Side-chain requirements for a nanobody against a DUF1937 family protein

A loop rich in valine, alanine and proline poses a mixed chemical problem: its side chains offer only small nonpolar surfaces, while its exposed backbone needs hydrogen-bond partners wherever a binder displaces water. Such a stretch, flanked by a helix and several charged residues, forms the site considered here on a DUF1937 family protein from Azospirillum. All structures and effects on binding described below come from a predictive model, and none from an experiment.

Target sequence: MSFWYLATPYSLYAGGIDAAFRAACEQAAILLRSGIAVLSPIAHSHPISIHGGIDPLSHAIWLKADAPFMAAANGLIVCKLPGWTESYGVAEEIKAFEAMGKRVHYMQPGVVPAALLPDPEVLTATTCPLEMLG

Starting nanobody: EVQLVESGGGLVQPGGSLRLSCTASGMISSKYTMGWYRQAPGNQRELAATIVSRGYIHYADSVKGRFTISRDKNTVYLQMNSLKPEDTAVYYCHLNVETATGTDEEYWGQGTQVTVSS

In silico complex, binder last:
Amino acid sequence: MSFWYLATPYSLYAGGIDAAFRAACEQAAILLRSGIAVLSPIAHSHPISIHGGIDPLSHAIWLKADAPFMAAANGLIVCKLPGWTESYGVAEEIKAFEAMGKRVHYMQPGVVPAALLPDPEVLTATTCPLEMLG
Amino acid sequence: EVQLVESGGGLVQPGGSLRLSCTASGMISSKYTMGWYRQAPGNQRELAATIVSRGYIHYADSVKGRFTISRDKNTVYLQMNSLKPEDTAVYYCHLNVETATGTDEEYWGQGTQVTVSS
């Protein structure tokens, strides 16, 4: 069983960390519904920090807590939500996955990475080009 | 080699309907995400709706319940109902398709103007 690690911006996200959490959940849901197994560290860590009383912005705590999940993941999906290029967390995740020799794949928000989709069932070879491949 | 042919659009009164279409040709993979972005003057281009090759659909919150994306063969349609002045934008067909090397490649239509005005 395999999954992808989903990187999205958090601390500098426009609208604040609650908006960042909602955006992370939305992107994770889009991927999950499309058959791509993902773990969003923000969807995991944000409610723990808020309800468990941990500083949501503590890089030291969350980098350490996330390390086992990153080690288990097949690779990284970077969702290009606004602010992703300035995000410390996203930059650290890219560095970590590259250092492990694991694939880093980029996506536009709401646009499921085609290369990560499971193979579709071919219904007929005589239909349009979009359905003839496979 | 991949080509997108868009049609539809135009001027409509508030509460009206329009249907956009986009036909994709020249693809080499059955793995894709296809849909519509829109861009109003002075704003960033935003996702409106997408459909994945296996049939899963995503809508932006601003259009849920009013817009319907559907697919027939290599053509994707956007049925836009209960149109509001805020829906005025250029609508771009967008295709994201798997390449032979296992990466993604994006293609954009030329854009279709939709104007909702009395």

Numbering is sequential along each chain and follows no antibody scheme. In the starting model, binder Thr33 and Asn96 rest against target Val111 and hydrogen-bond to the backbone of target Val112. Binder Asp104 bonds to the target backbone at Ala114 and Ala115, as does binder Lys31 at Leu117, the lysine also pairing with target Asp119. Binder Tyr56 and His58 cover the target helix bearing Ile30, Arg33 and Ser34. Each variant is made from the current lead, initially this design, and all substitutions are in the binder.

The variant combining Y32N, V52T, H58N and N96D ranks about level with the starting design. Binder Asp96 gives up the asparagine's contacts with target Val111 and Val112 for a hydrogen bond to the Ala114 backbone, while the other substituted positions keep their neighbours. Binder Arg54 gains a bond to the target backbone at Pro118. Gains and losses may cancel, and the variant is not kept.

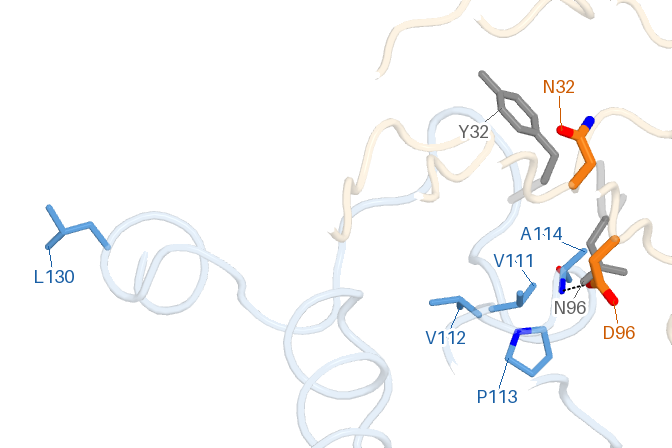
N96D and Y32N are shown with target Val111 to Ala114, with old side chains in gray, new ones in orange and target residues in blue. Throughout, dashed lines are the polar contacts of just the one model drawn; the text goes by what most predictions agree on, which may be fewer bonds.

With S53H and N96S, the nanobody is predicted to bind more weakly. The model cannot place it reliably, so only the old contacts offer clues. Serine may be too short to reach target Val111 and Val112 as binder Asn96 does, and histidine adds bulk near target Leu117.

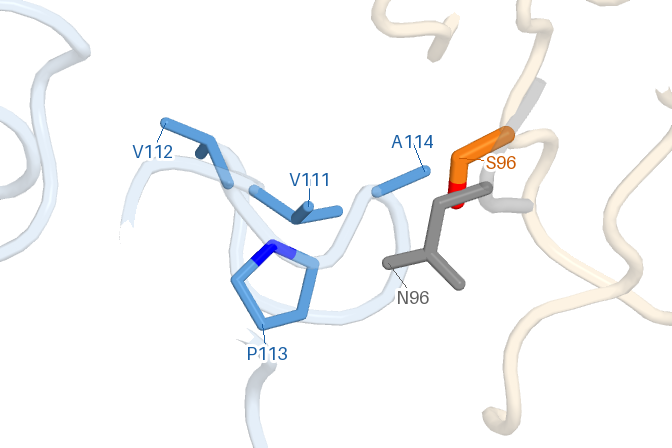
N96S is shown with target Val111, Val112, Pro113 and Ala114.

T33W, N96S, V97Q and T99G together rank far lower, and yield no dependable structure of the complex. Binder Thr33 lies directly against the target loop, where tryptophan plausibly lacks room, although any of the accompanying CDR3 substitutions could contribute.

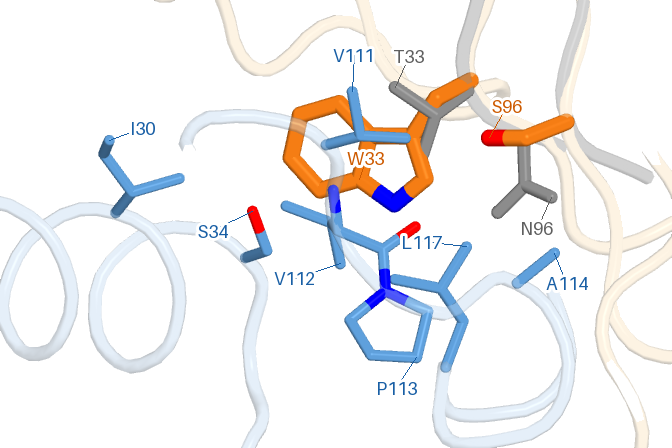
T33W and N96S are laid onto the earlier design's pose, with target Val111 to Ala114 and Leu117.

A variant carrying Y32N, R54K, H58R and N96I underperforms severely in silico. Its binding mode is unresolved. Isoleucine cannot reproduce the side-chain hydrogen bond of binder Asn96, and arginine at position 58 would bring positive charge toward the helix carrying target Arg33. Either could be costly.

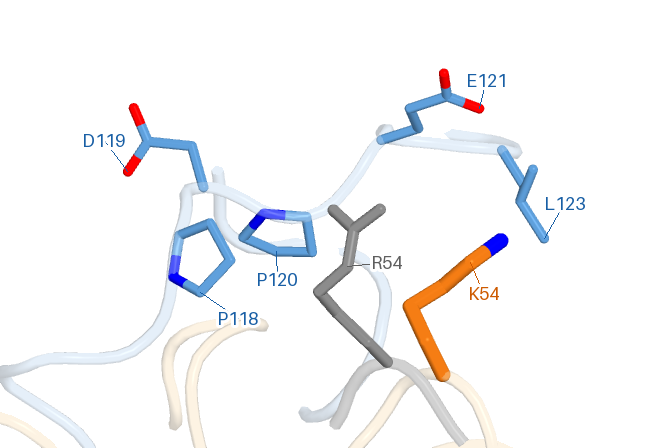
R54K is laid onto the earlier design's pose, with target Pro118 to Glu121.

The pair Y32F and E98A is superior by the score and becomes the current lead. Binder Phe32 in CDR1 remains marginal to the interface, while Ala98 in CDR3 lies against target Ala114 and Ala115, as the glutamate did. Alanine may suit this nonpolar patch because it covers it without drawing a carboxylate out of water, though neither substitution is tested alone. Elsewhere, binder Lys31 gains a bond to the target backbone at Ala115, and binder Thr33 and His94 ease away from target Val111.

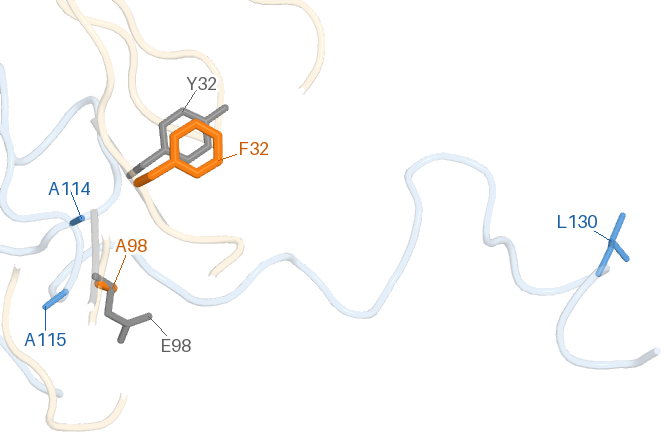
E98A and Y32F are shown with target Ala114, Ala115 and Leu130.

Adding K31L, Y56W, H58L and T101Q gives a variant predicted to bind far more weakly, with no trustworthy placement. Leucine lacks the amino group through which binder Lys31 can engage the target backbone. The binder residues covering target Ile30, Arg33 and Ser34 change at the same time, so both ends of the interface may be disturbed.

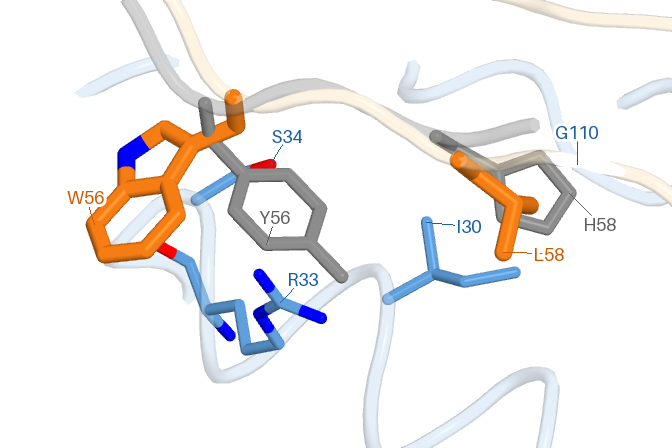
Y56W and H58L are shown with target Ile30, Arg33, Ser34 and Gly110.

T50S with V97T leaves the ranking essentially unchanged, and the current lead stands. Binder Ser50 hydrogen-bonds to the backbone of target Gly110, which Thr50 only grazes in the lead, and position 97 stays peripheral to target Ala114. An added hydrogen bond need not help, perhaps because it replaces one to water.

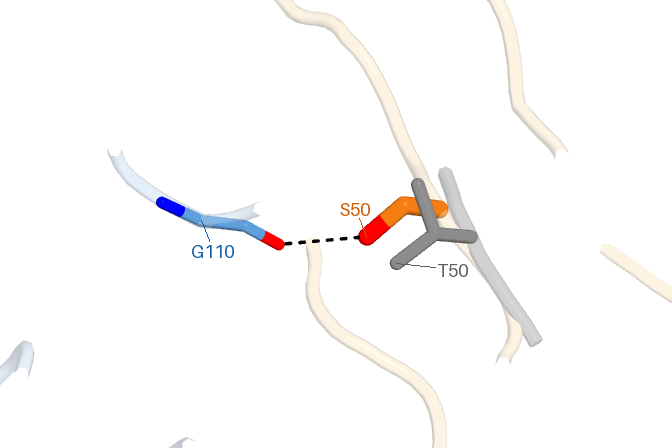
T50S is shown with target Gly110.

The CDR1 substitutions K31G and T33S rank lower. Glycine removes the lysine's packing against target Leu117 and its bonds to the backbone there and at Ala115. Binder Ser33 loses the hydrogen bond to target Val112. Both positions are left only brushing the target, which probably accounts for the decline.

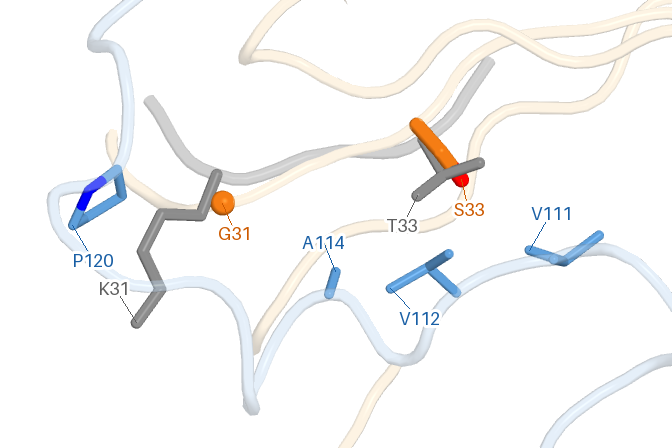
K31G and T33S are shown with target Val111, Val112, Ala114 and Pro120, with the old binder laid onto the new pose.

S53W combined with V97P is greatly inferior by the score. Neither original residue makes much contact and the variant has no settled orientation, so contacts explain little. Tryptophan might crowd target Leu117, and proline might distort the base of CDR3 by removing a backbone NH.

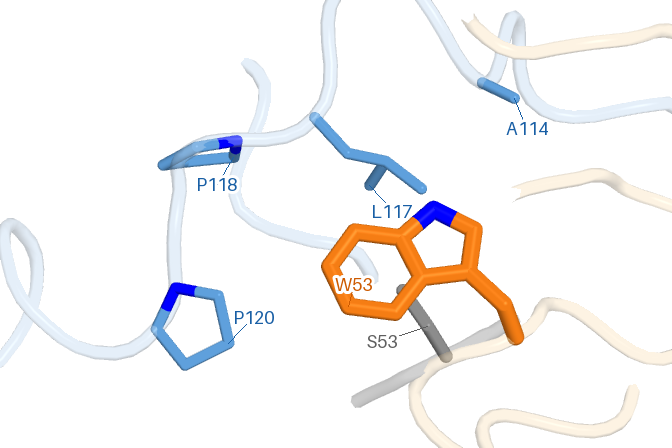
S53W is shown with target Ala114, Leu117, Pro118 and Pro120.

The variant with F32I and G102V underperforms in silico. Binder Ile32 is as peripheral as the phenylalanine, and Val102 actually gains a hydrogen bond from its backbone to target His105, so the contacts do not explain the loss. The cost may lie within the nanobody, whose loops could depend on an aromatic ring or on glycine's flexibility.

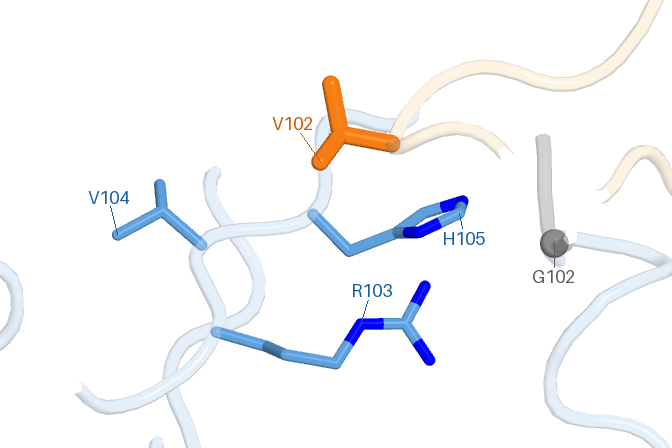
G102V is shown with target Arg103, Val104 and His105, with the old binder laid onto the new pose.

For K31L with T101W, the prediction is weaker binding. Binder Leu31 loses the lysine's bonds to the target backbone and scarcely reaches target Leu117. Binder Trp101 finds no lasting partner, whereas the backbone of Thr101 bonds to target Arg103. The added hydrophobic surface apparently fails to repay these polar losses.

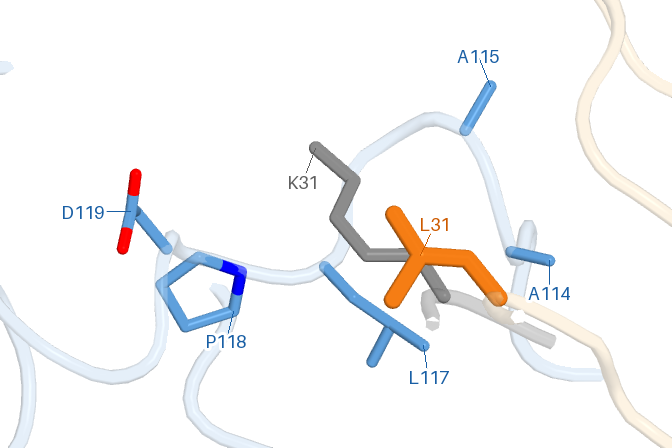
K31L is shown with target Ala114, Ala115 and Leu117 to Asp119.

T33S and D104E together are on a par with the current lead and are not retained. Binder Ser33 again loses the bond to target Val112. The longer Glu104 keeps the bond to the target backbone at Ala115, drops that at Ala114 and reaches target His105. Since T33S is tolerated here, K31G looks the likelier cause of the earlier decline, unless glutamate is compensating.

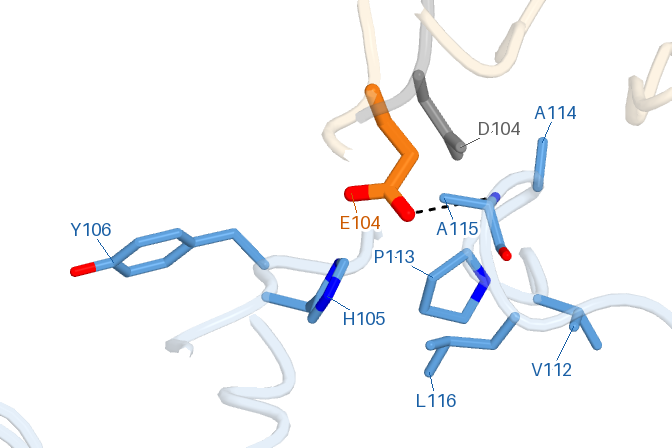
D104E is shown with target His105 and Val112 to Leu116.

No appreciable change in rank follows from T103S and D104S, so the current lead remains. Binder Ser103 stays at the margin. Binder Ser104 gives up packing against target Pro113 and Ala114 but still bonds to the backbone of Ala114 and Ala115, suggesting that hydrogen bonding matters more here than negative charge.

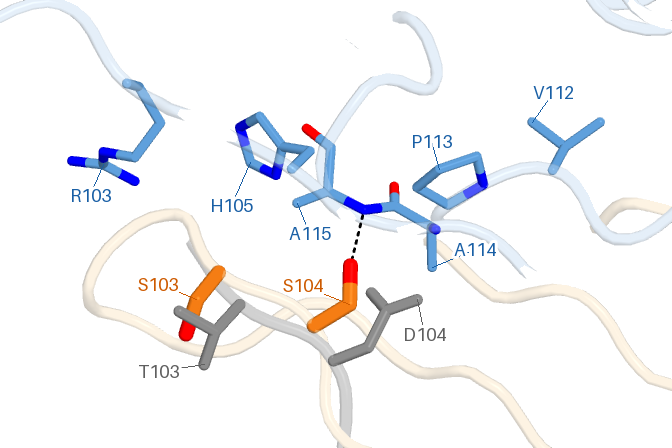
D104S and T103S are shown with target Arg103, His105 and Val112 to Ala115.

The combination of F32V, T33Y, S53W and Y56E ranks far lower, and the model reaches no firm view of the complex. Large rings again replace small residues at binder positions 33 and 53, which may obstruct the target loop. Glutamate also removes the aromatic face that binder Tyr56 presents to target Arg33 and Ser34.

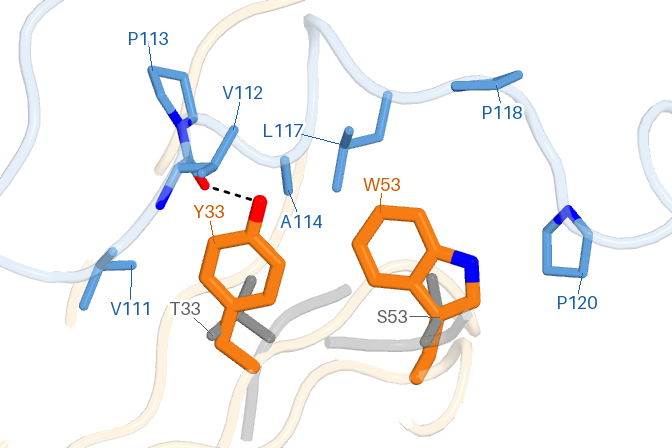
T33Y and S53W are shown with target Val111 to Ala114, Leu117, Pro118 and Pro120.

Much weaker binding is predicted for S30N, Y56R, T101Y and G102A. Without a reliable structure, one reasonable inference is that arginine in place of binder Tyr56 repels target Arg33. The CDR3 substitutions could also shift the backbone that meets target Arg103.

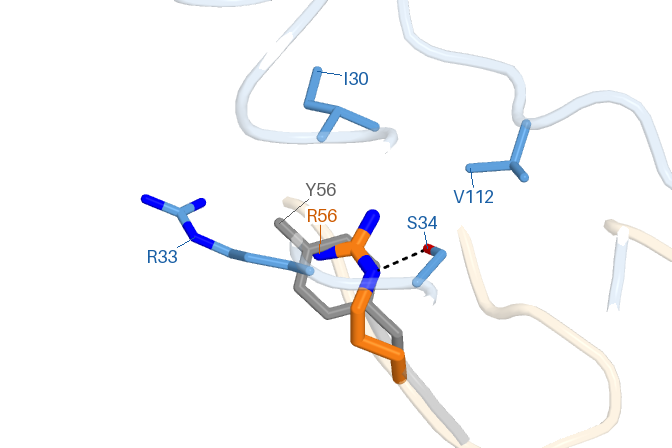
Y56R is shown with target Ile30, Arg33, Ser34 and Val112.

V52T with N96D outperforms the current lead in silico and replaces it. Binder Thr52 preserves the valine's packing against target Val112 and Leu117, and Asp96 touches the loop only lightly, so local contacts do not explain the gain. Elsewhere, binder Thr33 returns to target Val111 and binder Arg54 bonds to the target backbone at Pro118, suggesting a small resettling. Both substitutions appear in the neutral first variant, where their companions or the different background may mask a benefit.

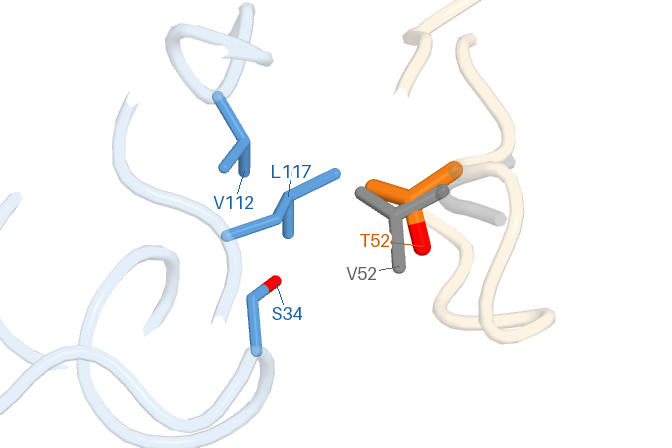
V52T is shown with target Ser34, Val112 and Leu117.

With T33V, H58N, H94L and D96N, the nanobody is predicted to bind more tightly, and this variant becomes the current lead. Binder Val33, close to threonine in shape, trades a hydrogen bond for broader packing against target Val111, Val112 and Ala114. Binder Leu94 settles against target Val111, which the histidine only skims, and the restored Asn96 meets Val111 and bonds to the Val112 backbone. Binder Asn58 keeps contact with target Ile30 and adds a hydrogen bond to target Arg33. Better nonpolar enclosure of the loop is a plausible explanation, but no single substitution can be credited.

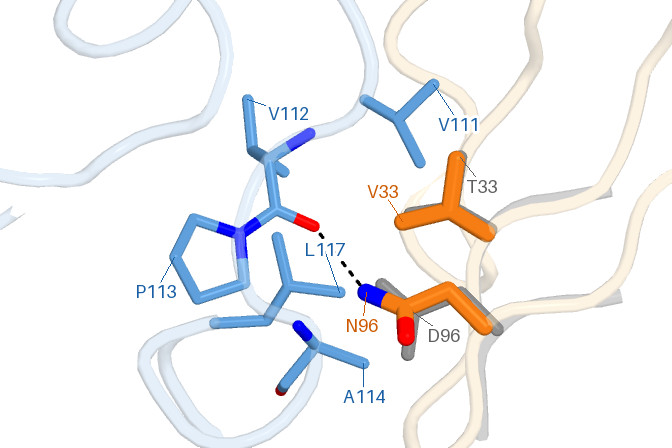
T33V and D96N are shown with target Val111 to Ala114 and Leu117.

This variant is the best overall, ranking far higher than the starting design, and its interface is predicted with confidence. It carries Y32F, T33V, V52T, H58N, H94L and E98A, with position 96 back at asparagine.

Final nanobody: EVQLVESGGGLVQPGGSLRLSCTASGMISSKFVMGWYRQAPGNQRELAATITSRGYINYADSVKGRFTISRDKNTVYLQMNSLKPEDTAVYYCLLNVATATGTDEEYWGQGTQVTVSS

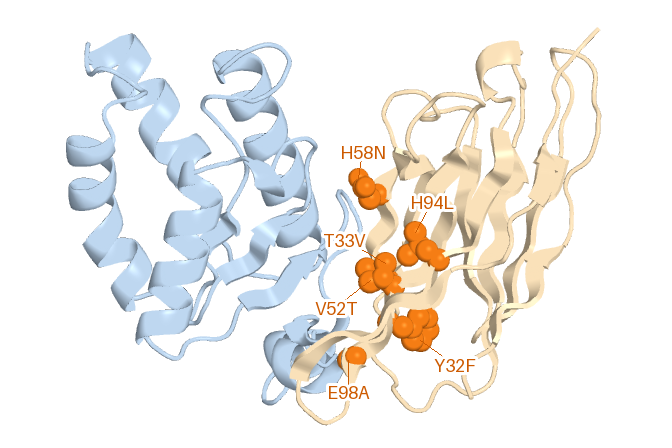
The whole final complex is shown with the target in pale blue, the binder in pale orange and side chains that differ from the start as orange spheres.

The predictions favor a binder that fits closely around the target's nonpolar stretch while satisfying its backbone, although grouped substitutions make each preference an inference. Target Val111 to Ala115 is best matched by compact aliphatic side chains, namely binder Val33, Leu94 and Ala98, with a small branched residue such as Thr52 against target Leu117. The target backbone calls for polar partners: binder Asn96 at Val112, binder Lys31 at Leu117, where it also forms a salt bridge with target Asp119, and a hydrogen-bonding residue at binder position 104, where aspartate, glutamate and serine all appear acceptable. Over the target helix, the favored pair is binder Tyr56 and Asn58, which supply an aromatic face and a neutral partner for target Arg33.

The features to avoid are those of the lower-ranked variants: bulky rings at binder positions 33, 53 and 101, loss of Lys31 or Tyr56, arginine facing the target helix, serine or isoleucine at 96, proline at 97 and replacement of Gly102. Overall, the predictions favor added hydrophobicity where it fits the available space and leaves the target's backbone with polar partners.